# Tuning an antibody Fv against Csx16

The target is the CRISPR-associated protein Csx16 from Betaproteobacteria: MKTYLITRHPGAVAWFQQQGIQIDQHLPHLNAAQIAPQDKVYGSLPIHLAAQICAIGAEYWHLSLDMPPQLRGQELSATQLNTINARLERFVVTSP

The starting Fv, numbered sequentially along each chain: VH: EVQLQQSGPELEKPGASVKISCKASGYDFTDYAMNWVKQSNGKSLEWIGNIYPLYGLVSYNQKFKGRATLTVDKSSSTAYMQLKSLTSEDSAVYYCARSKVFNLNLQYWGQGTTLTVSS VL: DIQMTQSPASLSASVGETVTITCRASKNVKNRLAWYQQKQGKSPQLLVYNADKLAEGVPSRFSGSGSGTQFSLKINSLQPEDFGSYYCQHYLFQPHTFGGGTKLEIK

A model of the two together, with the target as the first chain:
Amino acid sequence: MKTYLITRHPGAVAWFQQQGIQIDQHLPHLNAAQIAPQDKVYGSLPIHLAAQICAIGAEYWHLSLDMPPQLRGQELSATQLNTINARLERFVVTSP
Amino acid sequence: EVQLQQSGPELEKPGASVKISCKASGYDFTDYAMNWVKQSNGKSLEWIGNIYPLYGLVSYNQKFKGRATLTVDKSSSTAYMQLKSLTSEDSAVYYCARSKVFNLNLQYWGQGTTLTVSS
Amino acid sequence: DIQMTQSPASLSASVGETVTITCRASKNVKNRLAWYQQKQGKSPQLLVYNADKLAEGVPSRFSGSGSGTQFSLKINSLQPEDFGSYYCQHYLFQPHTFGGGTKLEIK
């Protein structure tokens, strides 16, 4: 079992460093060929990629944010992410 | 054969600035965080901060924020720590040390750089 | 900041004895604790990470234990080369703080 963080956001990387979570590899983009069953994937993936991860048999853990409209599109620091309730939630995403 | 080679001893006056280098070899420089540690009086260890070279992402111990600056030169696989507004309390041995980005124990250490600040 | 209280500050023991060094964190650091050895005039070296995992190349006479706020480093069958200083460090939250150190002297 390996644990991946998929994000291009430096603030998200910093936020994950503060959580004390085991991360084996950080990648800016998902490489689905690298993901195996029972792996853990953290990130903010588009829904179809989250479904792909779940179909492989890996766990998808979403970085969830309570994003106010005035902050949309901004690069946020780890401190700012905490102020908007950054948290990890597991989802099981499937395609019919 | 991970190696961290630090620059040589520094002698400075109060109020000056110093920049210490740490050249890394034997691994992909951008895959790991570089940490800096101060050792005072041959005993007390203090974490100064670290840098993740891939993004230039820096974290500082608040005690050193505003006086310490961490940078990297990816092309030469070299990390730098600059310390400004020196006082005699900055006299110490300074280490660079490599960690994983998300498992921050300090796996490999440089040989240390002695800084002496005296009037 | 999380304070790391290390004890004893100094310790004398004979070759072949078993010694234990303790480290207490002022807040829960989970298993994010490392132990380092520093021989006189040298850089620190990682002995134990994540509380109980031996770093590569470290002799099995070293062992780490504990979680949360209480941690120990045990050295079985003490050898002459084990002389030096030992430090704990947590790395859960920033700043990553070190204990005050334990100087181990061989009788």
């Amino acid at each position: 079992m390996k644990t991946y963080l998929i994000t291009r956001h430096p603030g998200a990387v910093a936020w994950f460093q503060q959580q004390g979570i085991q991360i084996d590899q950080h990648l800016p983009h998902l490489n689905a060929a690298q993901i195996a069953p029972q792996d853990k994937v953290y990130g903010s993936l588009p829904i179809h990629l989250a479904a792909q991860i779940c179909a492989i048999g890996a766990e998808y853990w979403h970085l969830s944010l309570d994003m106010p409209p005035q902050l949309r599109g901004q690069e946020l620091s780890a401190t700012q992410l905490n102020t908007i309730n950054a948290r990890l939630e597991r989802f099981v995403v499937t395609s019919p | 054969e991970v190696q961290l080679q630090q620059s040589g001893p520094e002698l400075e006056k109060p109020g000056a600035s110093v920049k210490i280098s740490c050249k890394a070899s034997g691994y992909d420089f951008t895959d790991y965080a570089m940490n800096w540690v101060k050792q005072s009086n041959g005993k007390s260890l203090e974490w100064i901060g670290n840098i993740y070279p891939l993004y230039g992402l820096v974290s500082y111990n608040q005690k050193f924020k505003g006086r310490a600056t961490l940078t990297v030169d990816k092309s030469s696989s070299t990390a730098y720590m600059q310390l400004k507004s020196l006082t005699s309390e900055d006299s110490a041995v300074y280490y660079c040390a490599r960690s994983k980005v998300f498992n921050l124990n300090l796996q490999y250490w440089g040989q240390g750089t002695t800084l002496t600040v005296s009037s | 900041d999380i304070q790391m209280t290390q004890s004893p500050a100094s310790l004398s023991a004979s070759v072949g004895e078993t010694v234990t060094i303790t480290c207490r964190a002022s807040k829960n650091v989970k298993n994010r604790l490392a132990w380092y050895q520093q021989k006189q005039g040298k850089s620190p070296q990682l002995l134990v990470y994540n509380a109980d995992k031996l770093a590569e190349g470290v002799p099995s006479r070293f062992s780490g234990s504990g979680s949360g706020t209480q941690f120990s480093l045990k050295i079985n069958s003490l050898q002459p080369e084990d002389f030096g200083s030992y430090y704990c460090q947590h790395y859960l939250f920033q700043p990553h703080t070190f204990g005050g150190g334990t100087k181990l002297e061989i009788k």

All structures and binding effects here come from computation rather than measurement.

## Heavy L57→Y + heavy V101→L

Problem: Is a gain, a loss or no change predicted from heavy L57→Y + V101→L?

Solution: A loss. In the starting design, heavy L57 in CDR-H2 rests against target helix residues V13 and A14, and heavy V101 in CDR-H3 makes a backbone hydrogen bond to target Q17. The variant cannot be placed reliably. Larger side chains may crowd the helix, but neither mutation can be singled out. The starting design remains the parent.

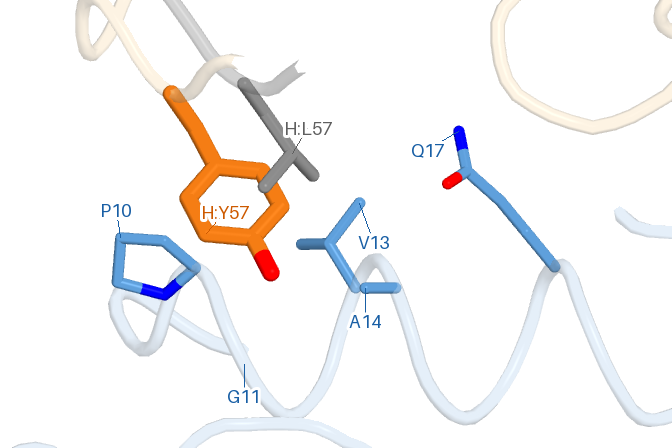
Heavy L57→Y near target P10, V13 and A14, with the old side chain gray, the new one orange and target residues blue. Dashes in these pictures mark polar contacts in a single prediction; only those that persist from model to model count as bonds in the text.

## Heavy F102→L

Problem: Classify the predicted effect of heavy F102→L as affinity-enhancing, affinity-reducing or neutral.

Solution: Neutral. Heavy F102 in CDR-H3 sits in a largely hydrophobic patch formed by target L5, V13, F16, Q17, I23 and H26. Leucine loses V13 and H26 but keeps the rest, and a new hydrogen bond from light N50 to target Q22 may compensate. The parent keeps its phenylalanine.

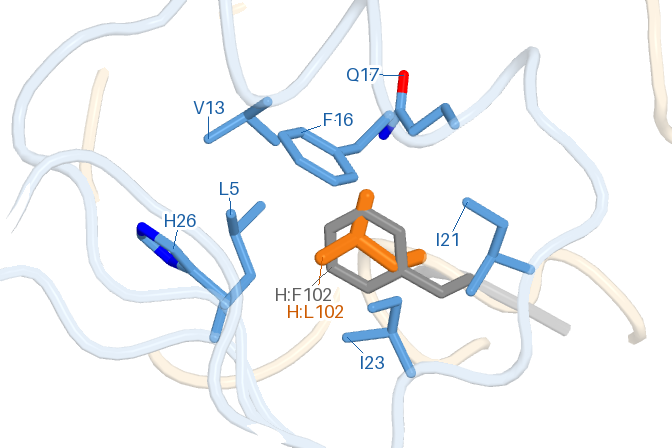
Heavy F102→L among target L5, V13, F16, Q17, I23 and H26.

## Heavy Y55→F + light R32→F + light F93→N

Problem: Is heavy Y55→F + light R32→F + light F93→N predicted to improve on the parent?

Solution: Yes, an improvement. Heavy Y55 in CDR-H2 contacts target P10 and H26; phenylalanine adds R8 and V13, perhaps settling closer without the hydroxyl. Light position 32 only grazes the target before and after, light position 93 gives up a faint contact with target Q18, and heavy F102 loses target H26. The contacts point to heavy F55, although its effect is not isolated. All three mutations carry forward.

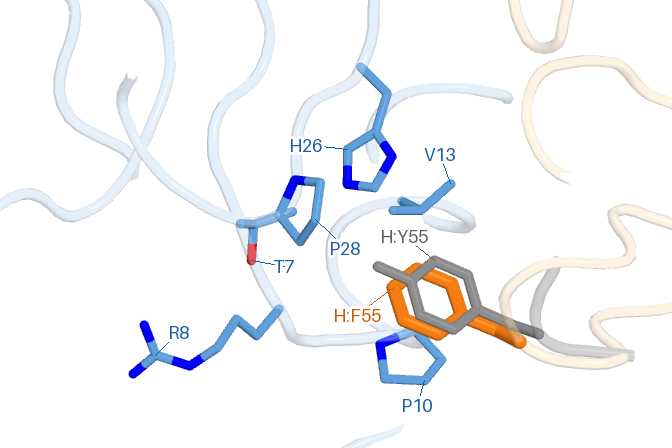
Heavy Y55→F beside target R8, P10, V13 and H26.

## Heavy F55→Y + heavy F102→Y

Problem: Is the Fv expected to bind worse than the parent after heavy F55→Y + F102→Y?

Solution: Yes, far worse. Both rings, which share target V13 in the parent, acquire a hydroxyl, and no dependable binding mode emerges. The starting design accommodates heavy Y55, so suspicion falls on burying a polar group near target L5, F16 and I23, though the reversion may also contribute. Neither mutation is kept.

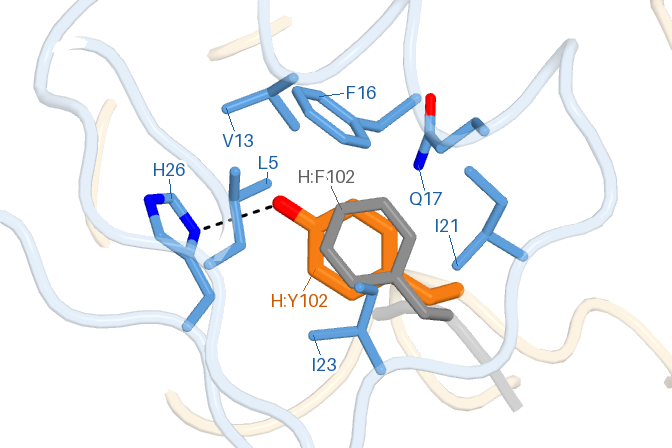
Heavy F102→Y with target L5, V13, F16 and I23.

## Heavy F55→K

Problem: Gain, loss or no change in computed binding from heavy F55→K?

Solution: A large loss. The parent's ring lies across target R8, P10, V13 and H26, whereas the lysine variant has no trustworthy placement. Lysine removes a flat nonpolar face and brings positive charge near target R8, and either could hurt. The parent stands.

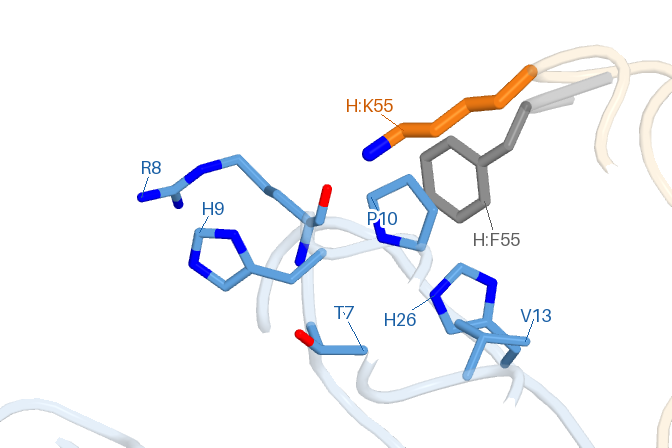
Heavy F55→K, overlaid on the parent's pose, near target R8, P10, V13 and H26.

## Heavy Y52→E + heavy F55→K + light F32→I

Problem: Would you expect heavy Y52→E + heavy F55→K + light F32→I to enhance affinity, reduce it or be neutral?

Solution: It sharply reduces predicted affinity. In the parent, heavy Y52 in CDR-H2 leans on target V13 and H26 and hydrogen-bonds to the latter, while light F32 skims target G20 and Q22. The variant yields no convincing complex. Heavy F55→K is already very damaging alone, so this says little about the other mutations. All are dropped.

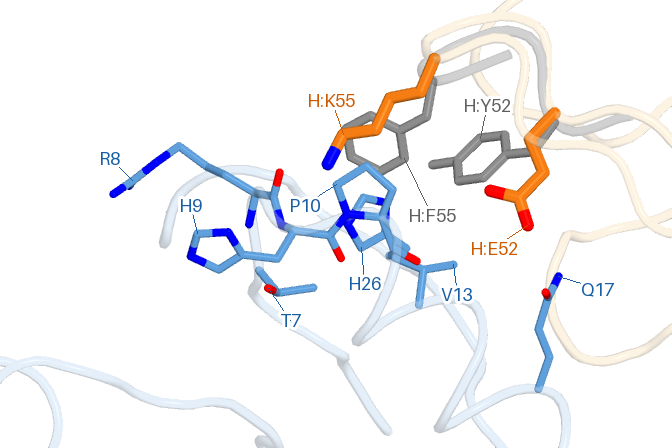
Heavy Y52→E + F55→K, overlaid on the parent's pose, with target R8, P10, V13 and H26.

## Heavy L54→Y

Problem: Would you say the heavy L54→Y variant is predicted to improve on the parent?

Solution: Yes, an improvement. Heavy L54 in CDR-H2 only brushes target H26. Tyrosine reaches target loop residue P28, and neighboring heavy F55 picks up target H9. Aromatic rings often stack well against proline, which plausibly explains the benefit. This variant becomes the parent.

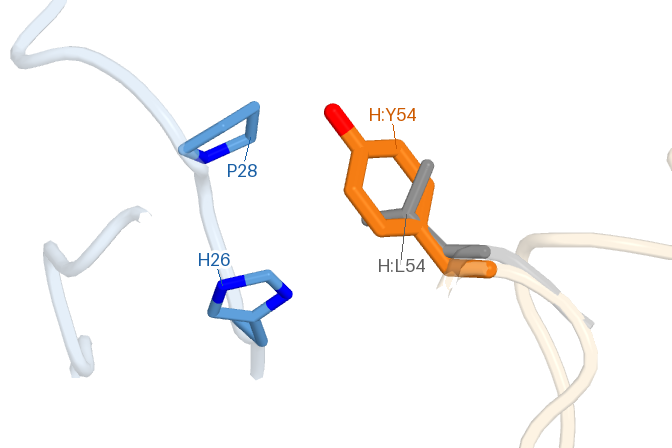
Heavy L54→Y next to target H26 and P28.

## Heavy Y52→H + light L92→N

Problem: Does heavy Y52→H + light L92→N make a worse predicted binder than the parent?

Solution: Yes, a much worse one. The parent uses heavy Y52 against target V13 and H26, while light L92 in CDR-L3 just reaches target G20. The variant's contacts are too uncertain to describe. Histidine may be too short to reproduce tyrosine's packing and hydrogen bond, but the light mutation could share the blame. The parent is unchanged.

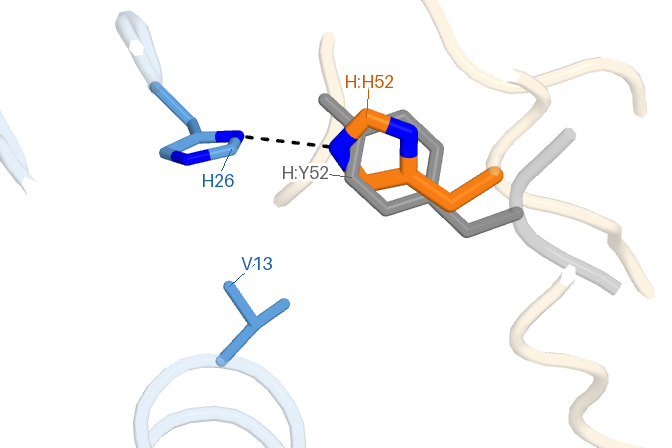
Heavy Y52→H beside target V13 and H26.

## Heavy A33→T + heavy Q107→E

Problem: Does heavy A33→T + Q107→E bring a predicted gain, loss or no change?

Solution: A gain. Heavy A33 in CDR-H1 has no lasting contact, and threonine lightly touches target Q17. Heavy position 107 stays off the target with either residue. Elsewhere, heavy Y54 gains target H26, while heavy N103 loses hydrogen bonds to target Q22 and the I23 backbone. These mixed changes do not clearly explain the result. Both mutations join the parent.

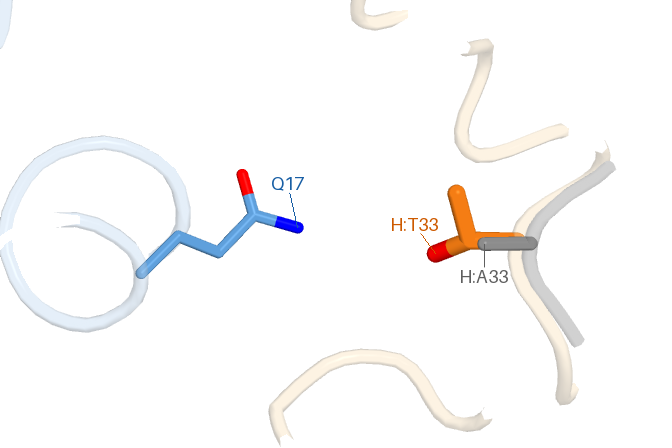
Heavy A33→T near target Q17.

## Heavy F55→L + heavy V101→A + heavy F102→M

Problem: Classify heavy F55→L + V101→A + F102→M by modelled affinity: enhancing, reducing or neutral.

Solution: Reducing. Leucine at heavy 55 keeps target R8, P10 and V13 but loses H9 and H26. Heavy M102 lacks the ring's contact with target V13, and heavy Y54 slips off target H26. Heavy A101 preserves the backbone hydrogen bond to target Q17. The smaller side chains seem to cover this surface less fully, though their shares of the loss are unknown. None is kept.

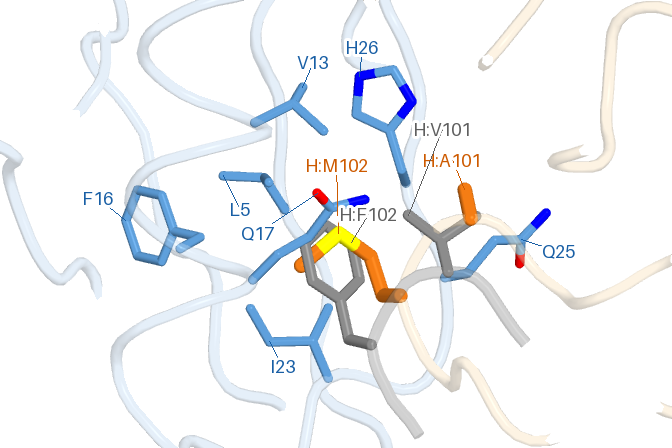
Heavy V101→A + F102→M with target L5, V13, F16, Q17 and I23.

## Light Q94→L

Problem: Is light Q94→L predicted to be an improvement on the parent?

Solution: No, roughly equal. Neither glutamine nor leucine at this CDR-L3 position holds a consistent contact with the target, which probably explains why the change in polarity matters so little. The parent keeps light Q94.

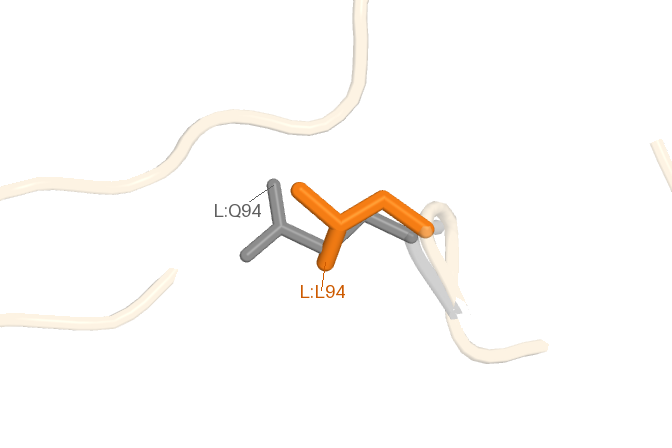
Light Q94→L, with no target residue close enough to draw.

## Heavy G56→A + light Q94→L + light H96→L

Problem: Is predicted binding worse than the parent's after heavy G56→A + light Q94→L + light H96→L?

Solution: No, it is better. None of these positions steadily engages the target in the parent. Now light L94 makes a backbone hydrogen bond to target Q18, and heavy N103 packs against target Q22 and regains its hydrogen bonds to Q22 and the I23 backbone. Since light Q94→L alone is neutral, heavy A56 or light L96 presumably contributes, perhaps by shaping a loop, as neither makes a stable contact. All three carry forward.

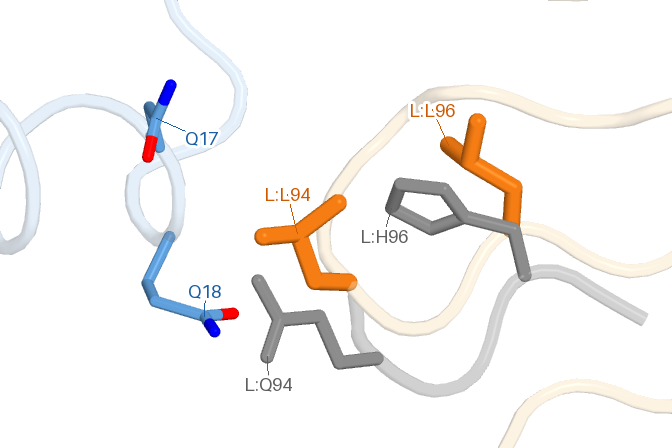
Light Q94→L + H96→L with target Q17 and Q18.

## Heavy T33→H + heavy F55→E + light L94→N

Problem: What is predicted for heavy T33→H + heavy F55→E + light L94→N: gain, loss or no change?

Solution: A large loss. In the parent, heavy F55 spans target R8, H9, P10, V13 and H26, heavy T33 grazes target Q17, and light L94 bonds to target Q18. The variant finds no reliable pose. Glutamate might seem a partner for target R8, but together with the lysine result, this suggests the site needs a ring more than a charge. The other mutations may also hurt, and the parent stays.

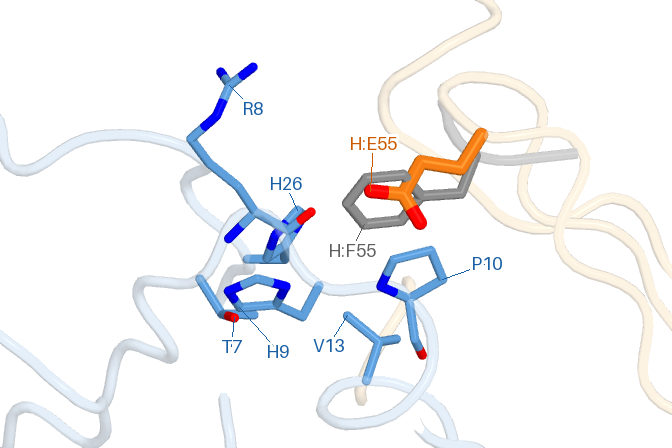
Heavy F55→E, overlaid on the parent's pose, near target R8, H9, P10, V13 and H26.

## Heavy Y52→L + heavy L57→Y + light N93→L

Problem: Is heavy Y52→L + heavy L57→Y + light N93→L computed to be affinity-enhancing, affinity-reducing or neutral?

Solution: Strongly affinity-reducing. Heavy L52 keeps target V13 but loses both packing and the hydrogen bond with H26. Heavy Y57 keeps target A14 and trades V13 for P10, G11 and a hydrogen bond to the A78 backbone. Light position 93 contacts target Q18 either way.

Elsewhere, packing on target H9, Q22 and P28 is lost, while Q17 and Q18 gain contacts. A disturbed CDR-H2 grip may outweigh the additions, though no single mutation is shown to be responsible. The variant is set aside.

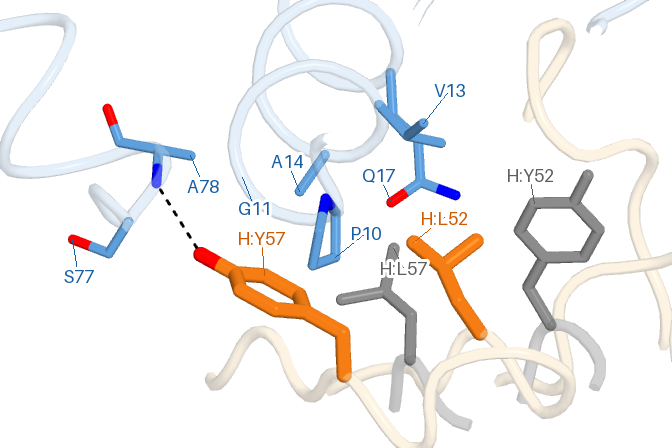
Heavy Y52→L + L57→Y with target P10, G11, V13, A14 and A78.

## Heavy L104→P

Problem: Can you tell whether heavy L104→P is predicted to improve on the parent?

Solution: It is an improvement. Neither residue at this CDR-H3 position maintains a target contact, and light F32 loses its packing against target G20, so the contacts do not explain the gain. Proline may stiffen the loop in a useful shape. The mutation is kept.

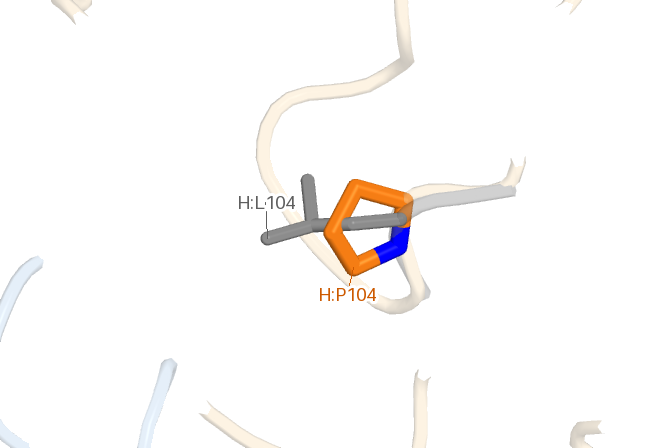
Heavy L104→P, with no target residue near enough to show.

## What the predictions favor

The best design overall, predicted to bind far better than the start: VH: EVQLQQSGPELEKPGASVKISCKASGYDFTDYTMNWVKQSNGKSLEWIGNIYPYFALVSYNQKFKGRATLTVDKSSSTAYMQLKSLTSEDSAVYYCARSKVFNPNLEYWGQGTTLTVSS VL: DIQMTQSPASLSASVGETVTITCRASKNVKNFLAWYQQKQGKSPQLLVYNADKLAEGVPSRFSGSGSGTQFSLKINSLQPEDFGSYYCQHYLNLPLTFGGGTKLEIK

It carries heavy A33→T + L54→Y + Y55→F + G56→A + L104→P + Q107→E and light R32→F + F93→N + Q94→L + H96→L, and its interface is modelled with confidence.

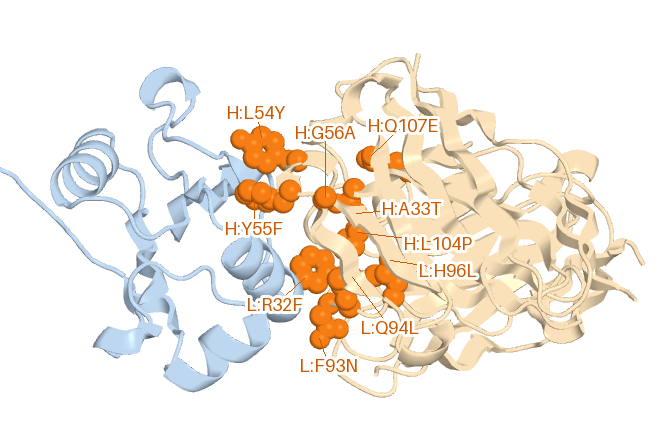
The final complex, with the target pale blue, the binder pale orange and side chains that differ from the start as orange spheres.

The predictions favor an aromatic CDR-H2. Heavy F55 covers target R8 through P10, V13 and H26; heavy Y52 both packs against and hydrogen-bonds to target H26; and heavy Y54 reaches target P28. Beside them, aliphatic heavy L57 fits target V13 and A14.

In CDR-H3, heavy 102 favors a hydrophobic side chain against target L5, F16 and I23, with phenylalanine and leucine about equal. Hydrogen bonds involving backbone atoms link heavy V101 to target Q17 and heavy N103 to target I21 and I23. Light K30, F32, L92, N93 and L94 line the target's Q17–Q22 stretch. Positions without direct contact can help too, as heavy P104 shows.

The predictions argue against charge at heavy 55, most directly lysine. On evidence from combined mutations only, they also disfavor replacing heavy Y52, enlarging heavy L57, adding a hydroxyl at heavy 102, or giving up the rings at heavy 55 and 102 together.